# A nanobody against a MoaD/ThiS family protein

Target, a MoaD/ThiS family protein from Verrucomicrobiales: MPTIAFSKNIRTHVDVDRTAVAGKTVREALDSVLETQPKLGSYLLDDAGGVRKHVAIFINGESIRDREKLSDAVAESDEIFVMQALSGG

Starting nanobody: QVQLVESGGGLVQAGGSLRLSCAASGATGILENITWFRQAPGKEREFVAAVNLRTGSTTYLPSVKGRFTISRDNAKNTVYLQMSSLKPEDTAVYYCGGLGASSSERDELLLYWGQGTQVTVSS

Residues are numbered sequentially along each chain, without an antibody numbering scheme. All structures and binding effects come from computer modelling rather than experiment.

The site combines exposed strand residues of the target (Phe58, Phe81 and Met83) with neighbouring loops. The nanobody's CDR1 and CDR3 lie over the strands, and CDR2 meets the target loop carrying Glu62, Ser63 and Arg65. The framework also takes part: binder residues 44 to 47 run alongside target Arg52, Lys53 and His54, while binder Phe37 and Trp113 cover target Met83 and Ala85.

Each mutant is built on, and compared with, the working design, meaning the best one so far.

## CDR2 and the target's Glu62 to Arg65 loop

The first mutant combines Ser57 to Pro in CDR2 with Arg106 to Asn in CDR3, and it ranks worse. Ser57 hydrogen-bonds to target Glu62 and Arg65, whereas proline only rests against Glu62. Asn106 gives up both a salt bridge to target Asp17 and a like-charge approach to target Arg11. Either mutation could be responsible.

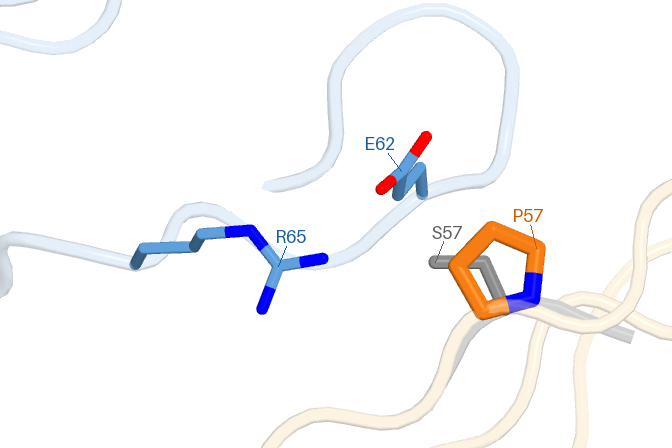
Ser57 to Pro beside target Glu62 and Arg65, with the old side chain in gray, the new one in orange and target residues in blue. In every panel, a dashed line is a polar contact in that particular model; the text goes by what most predictions agree on, which may be fewer bonds.

With Ser57 to Ala and Glu108 to Gln in CDR3, predicted affinity falls. Alanine stays against target Glu62 but lacks a hydroxyl, and the serine's hydrogen bonds disappear. Gln108 gains a hydrogen bond and packing with target Arg11, where the glutamate had no stable contact. The polar loss at 57 may outweigh that addition.

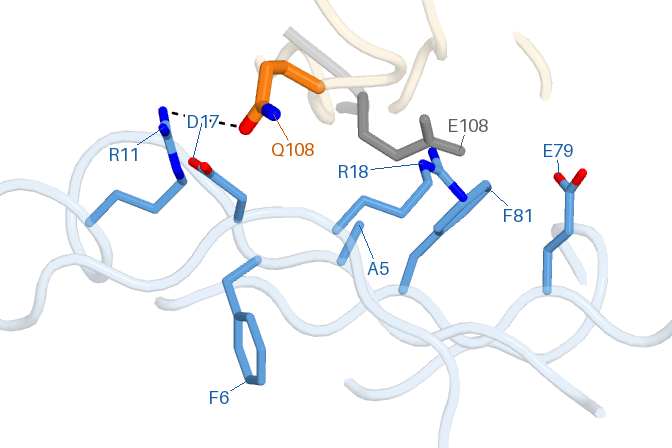
Glu108 to Gln, with target residues including Arg11, Asp17 and Arg18.

Pairing Thr59 to Glu in CDR2 with Leu99 to Ile in CDR3 brings a large predicted loss. Thr59 normally lies against target Ser63 and Arg65 and hydrogen-bonds to the Ser63 backbone, while Leu99 sits on target Phe58. The mutant cannot be placed reliably on the target, so neither its contacts nor each mutation's share is known.

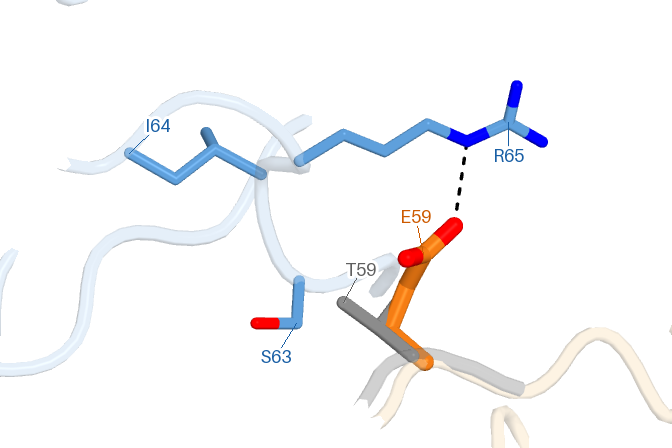
Thr59 to Glu beside target Ser63, Ile64 and Arg65.

Thr59 to Val alone leaves predicted affinity about level. Valine has nearly the shape of threonine and keeps the packing on target Ser63 and Arg65. The hydrogen bond to Ser63 goes, as does one from binder Arg45 to the backbone of target Leu86. Shape appears to matter more than the hydroxyl here, but Thr59 stays.

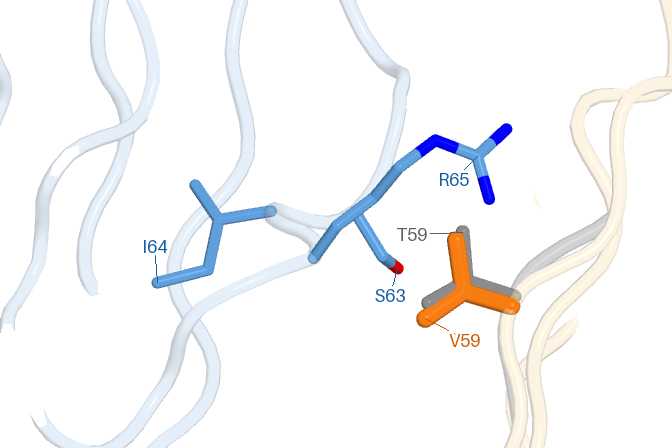
Thr59 to Val beside target Ser63, Ile64 and Arg65.

Arg54 to Lys in CDR2 ranks about the same. Neither side chain makes a lasting contact with the target, and the positive charge is preserved, so the interface has little reason to change. The working design keeps Arg54.

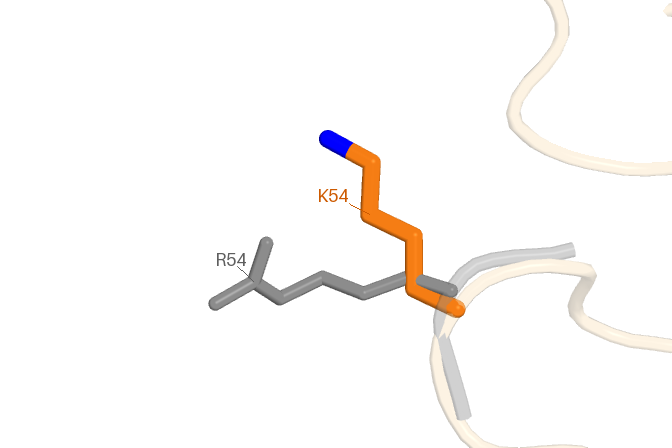
Arg54 to Lys, with no target residue near enough to be drawn.

The mutant with Ser57 to Gly and Glu105 to Pro in CDR3 underperforms in silico. Glycine loses the hydrogen bonds to target Glu62 and Arg65 and only grazes Glu62. Pro105 brushes target Arg18, where the glutamate had no regular partner, and binder Glu46 gains a salt bridge to target Lys53. Losing the serine is again a plausible cause, though it has not been tested alone.

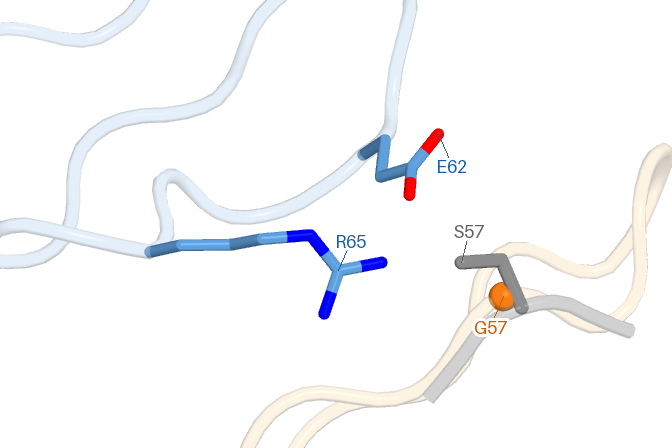
Ser57 to Gly beside target Glu62 and Arg65.

Ala50 to His in CDR2 is predicted to bind far more weakly. The alanine's methyl group just reaches target Ser63, and the histidine mutant has no dependable bound structure. That light contact probably marks a tight space with no room for a ring.

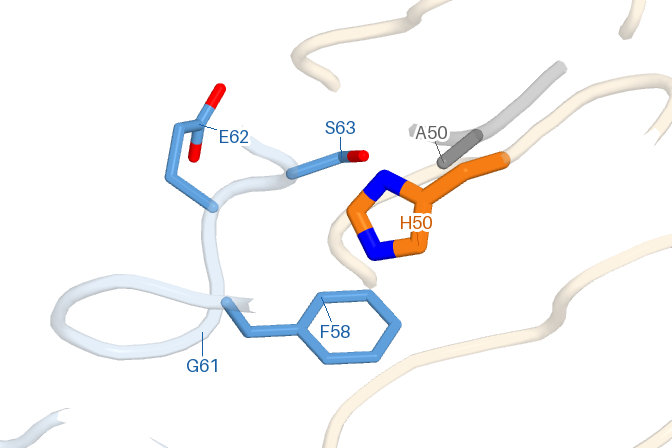
Ala50 to His among target Phe58, Gly61, Glu62 and Ser63.

For Thr59 to Leu, predicted affinity falls sharply. The model finds no convincing arrangement to replace threonine's fit against target Ser63 and Arg65. Since valine is tolerated, hydrophobicity is unlikely to be the problem. The position seems to need a short side chain branched at the beta carbon, which would also fit the earlier glutamate result.

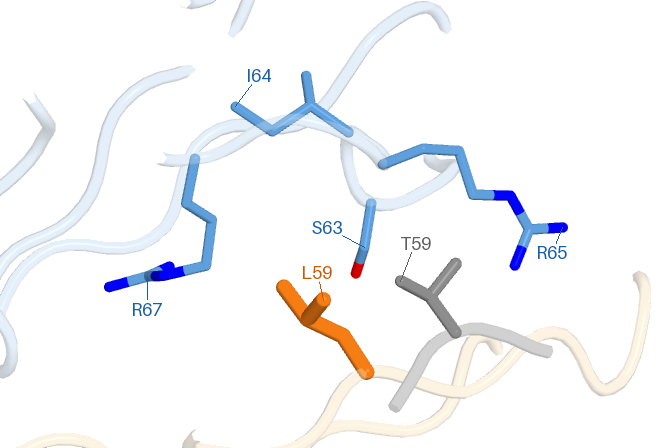
Thr59 to Leu beside target Ser63, Ile64, Arg65 and Arg67.

## CDR1 and target Phe58

Thr35 to Arg ranks far worse. Threonine makes only marginal contact with target Phe58, and the mutant's position on the target is uncertain. A long, charged side chain is probably hard to bury beside this aromatic ring.

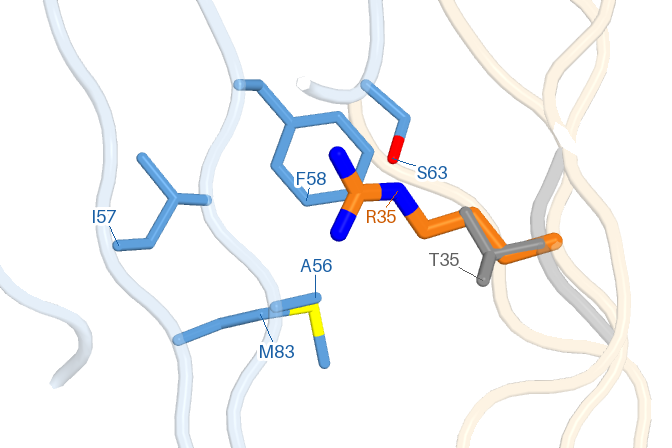
Thr35 to Arg, laid onto the earlier design's pose, near target Ala56, Phe58, Ser63 and Met83.

Asn33 to Tyr gives a large predicted loss. Asparagine lies on target Phe58 and hydrogen-bonds to the backbone of target Gly61. With tyrosine, no trustworthy complex emerges, perhaps because the bulky ring can neither fit the space nor reproduce that bond. The starting sequence remains the working design.

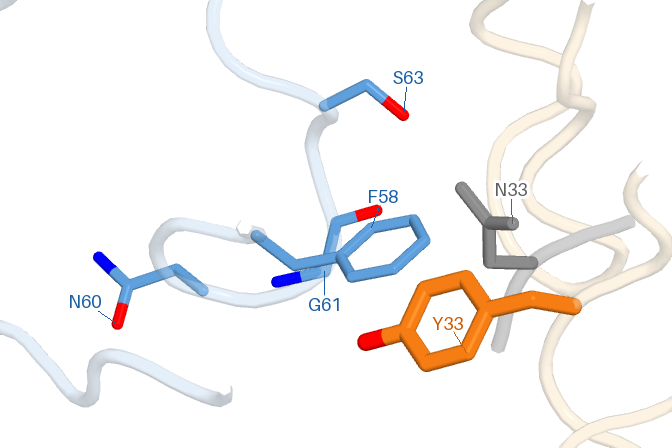
Asn33 to Tyr near target Phe58, Asn60, Gly61 and Ser63.

## CDR3 and the strand carrying target Glu79 and Phe81

The mutant with Ala101 to Arg and Arg106 to Lys is predicted to bind more tightly, and it becomes the working design. Ala101 had no stable contact, but arginine reaches target Glu79 to form a salt bridge, while also coming near the positive target Arg18. Lys106 drops the old salt bridge to target Asp17 along with the likely repulsion from target Arg11. The gain cannot be assigned to either mutation alone.

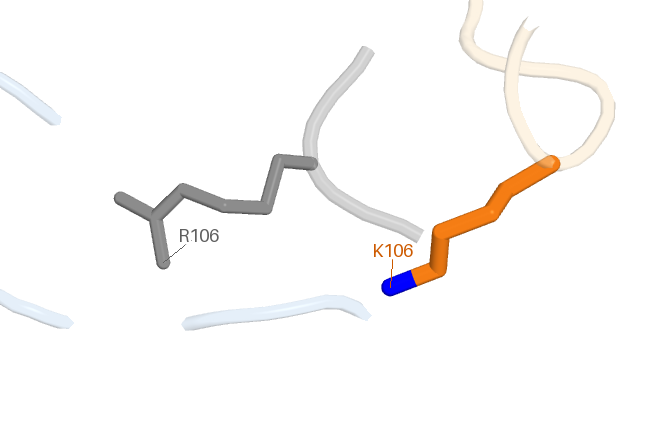
Arg106 to Lys, with the old binder laid onto the new pose and no target residue near enough to be drawn.

Leu109 to Trp outperforms the working design in silico and is carried forward. Leucine at this stage contacts only target Phe81, while tryptophan extends to target Asn60 and Gly61 as well. Binder Leu111 loses its contact with target Ser7. The broad indole ring probably helps by covering more of the surface around Phe81.

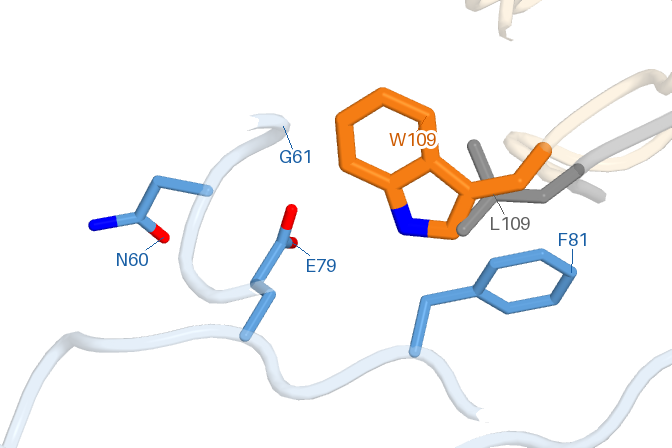
Leu109 to Trp beside target Asn60, Gly61, Glu79 and Phe81.

Arg101 to Tyr makes little difference to the ranking. The salt bridge to target Glu79 is lost, and tyrosine merely skims Glu79 and Arg18. The bridge therefore seems dispensable, which cautions against crediting it with the earlier gain. Arg101 is retained.

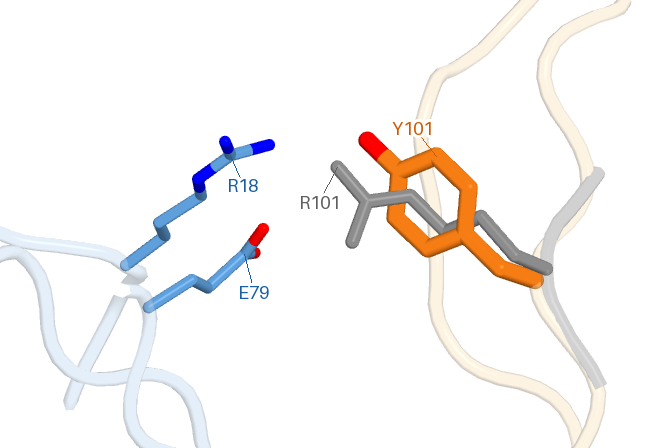
Arg101 to Tyr beside target Arg18 and Glu79.

## The loops around target Gly61 and Glu62

With Ser57 to Arg, predicted affinity is essentially unchanged. Arginine trades the hydrogen bonds to target Glu62 and Arg65 for packing and a salt bridge with Glu62. Binder Phe37 also picks up target Ala56, and binder Asn52 settles against Glu62. Unlike proline, alanine or glycine, arginine keeps a polar link to this loop, which may be what counts. Ser57 stays in place.

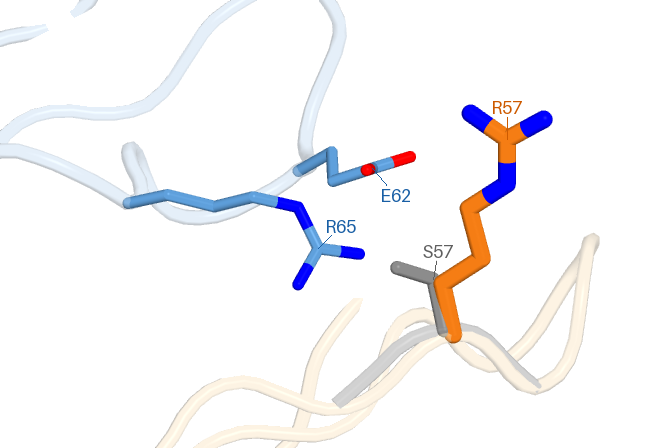
Ser57 to Arg beside target Glu62 and Arg65.

Combining Asn52 to Arg in CDR2 with Leu111 to Glu in CDR3 yields a predicted gain, and both enter the working design. The asparagine had only slight contact with target Gly61 and Glu62. Binder Arg52 lies against both, forms a salt bridge with Glu62 and hydrogen-bonds to the backbone of target Asn60. Glu111 gives up leucine's contact with target Phe81 but keeps Met83, adds Ser7 and hydrogen-bonds to the backbone of target Lys8. Both new side chains find polar partners, and either or both may account for the improvement.

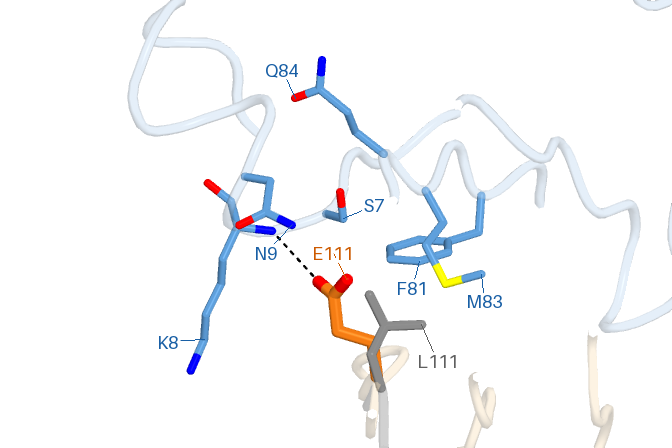
Leu111 to Glu among target residues including Ser7, Lys8, Phe81 and Met83.

Ser57 to Gly together with Leu99 to Phe ranks far worse. Glycine again loses the hydrogen bonds to target Glu62 and Arg65. Phe99 keeps leucine's contacts with target Phe58 and Phe81 and adds Gly61 and Met83, but binder Trp109 loses target Asn60 and Gly61. Binder Asp107 swaps a backbone hydrogen bond to target Arg18 for a salt bridge. The larger ring may crowd Trp109, although its effect cannot be separated from the glycine's.

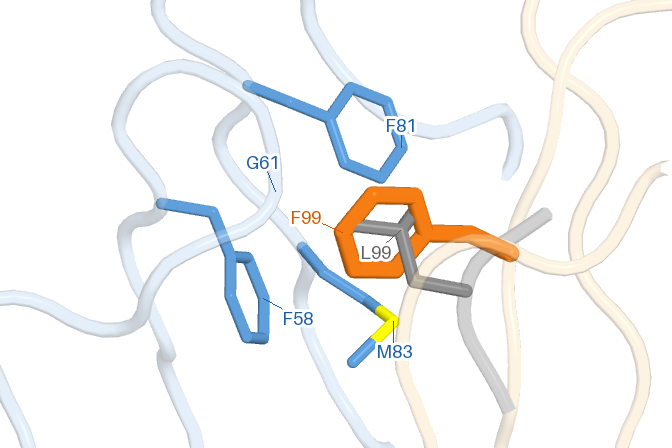
Leu99 to Phe among target Phe58, Gly61, Phe81 and Met83.

Predicted affinity rises with Glu32 to Leu in CDR1, and the mutation is kept. Glutamate hardly reaches target Gly61, whereas leucine rests against it. Glycine leaves its backbone exposed, and a nonpolar side chain may cover it more easily than a charged one. Other contacts shift too. Binder Leu99 takes up target Met83 as binder Phe37 leaves it, binder Trp109 exchanges target Asn60 and Gly61 for Glu79, and binder Asp107 comes near the like charge of Glu79.

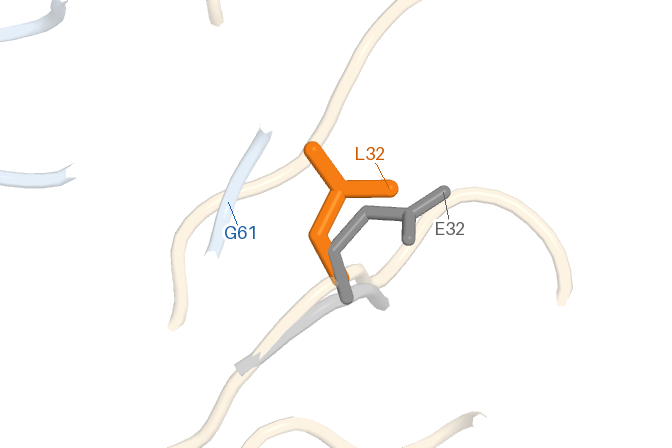
Glu32 to Leu beside target Gly61.

## The whole interface

The best design carries Glu32 to Leu, Asn52 to Arg, Ala101 to Arg, Arg106 to Lys, Leu109 to Trp and Leu111 to Glu. It ranks far better than the start, and its interface is modelled with confidence.

Final nanobody: QVQLVESGGGLVQAGGSLRLSCAASGATGILLNITWFRQAPGKEREFVAAVRLRTGSTTYLPSVKGRFTISRDNAKNTVYLQMSSLKPEDTAVYYCGGLGRSSSEKDEWLEYWGQGTQVTVSS

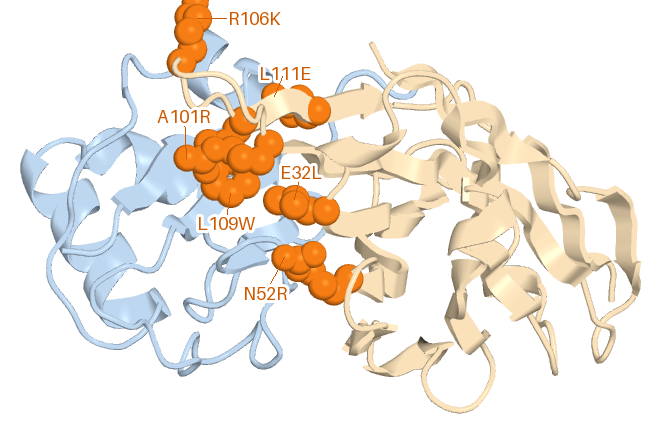
The final complex, with the target in pale blue, the binder in pale orange and side chains that differ from the start as orange spheres.

## What this target wants from a binder

The predictions favor nonpolar cover for target Phe58, Phe81 and Met83, supplied by binder Leu99, Trp109 and Trp113, with Leu32 over target Gly61. Trp109 and Leu32 each give a predicted gain as single mutations. Binder residues 44 to 47 hold target Arg52 to His54 through backbone hydrogen bonds and a Glu44 salt bridge throughout the accepted designs, though no mutant tests them.

Around this core, the models favor polar partners for the target's loops. Binder Asn33 bonds to the backbone of target Gly61, and position 57 does best with serine or arginine facing target Glu62. Binder Arg52 and Glu111, favored as a pair, reach the backbones of target Asn60 and Lys8. Position 101 accepts arginine or tyrosine.

The predictions argue against bulky replacements for binder Asn33, Thr35 and Ala50, and for keeping position 59 short and beta-branched, as threonine or valine. Removing the polar side chain at 57 or replacing Leu99 also looks unfavorable, although those changes appear only alongside other mutations.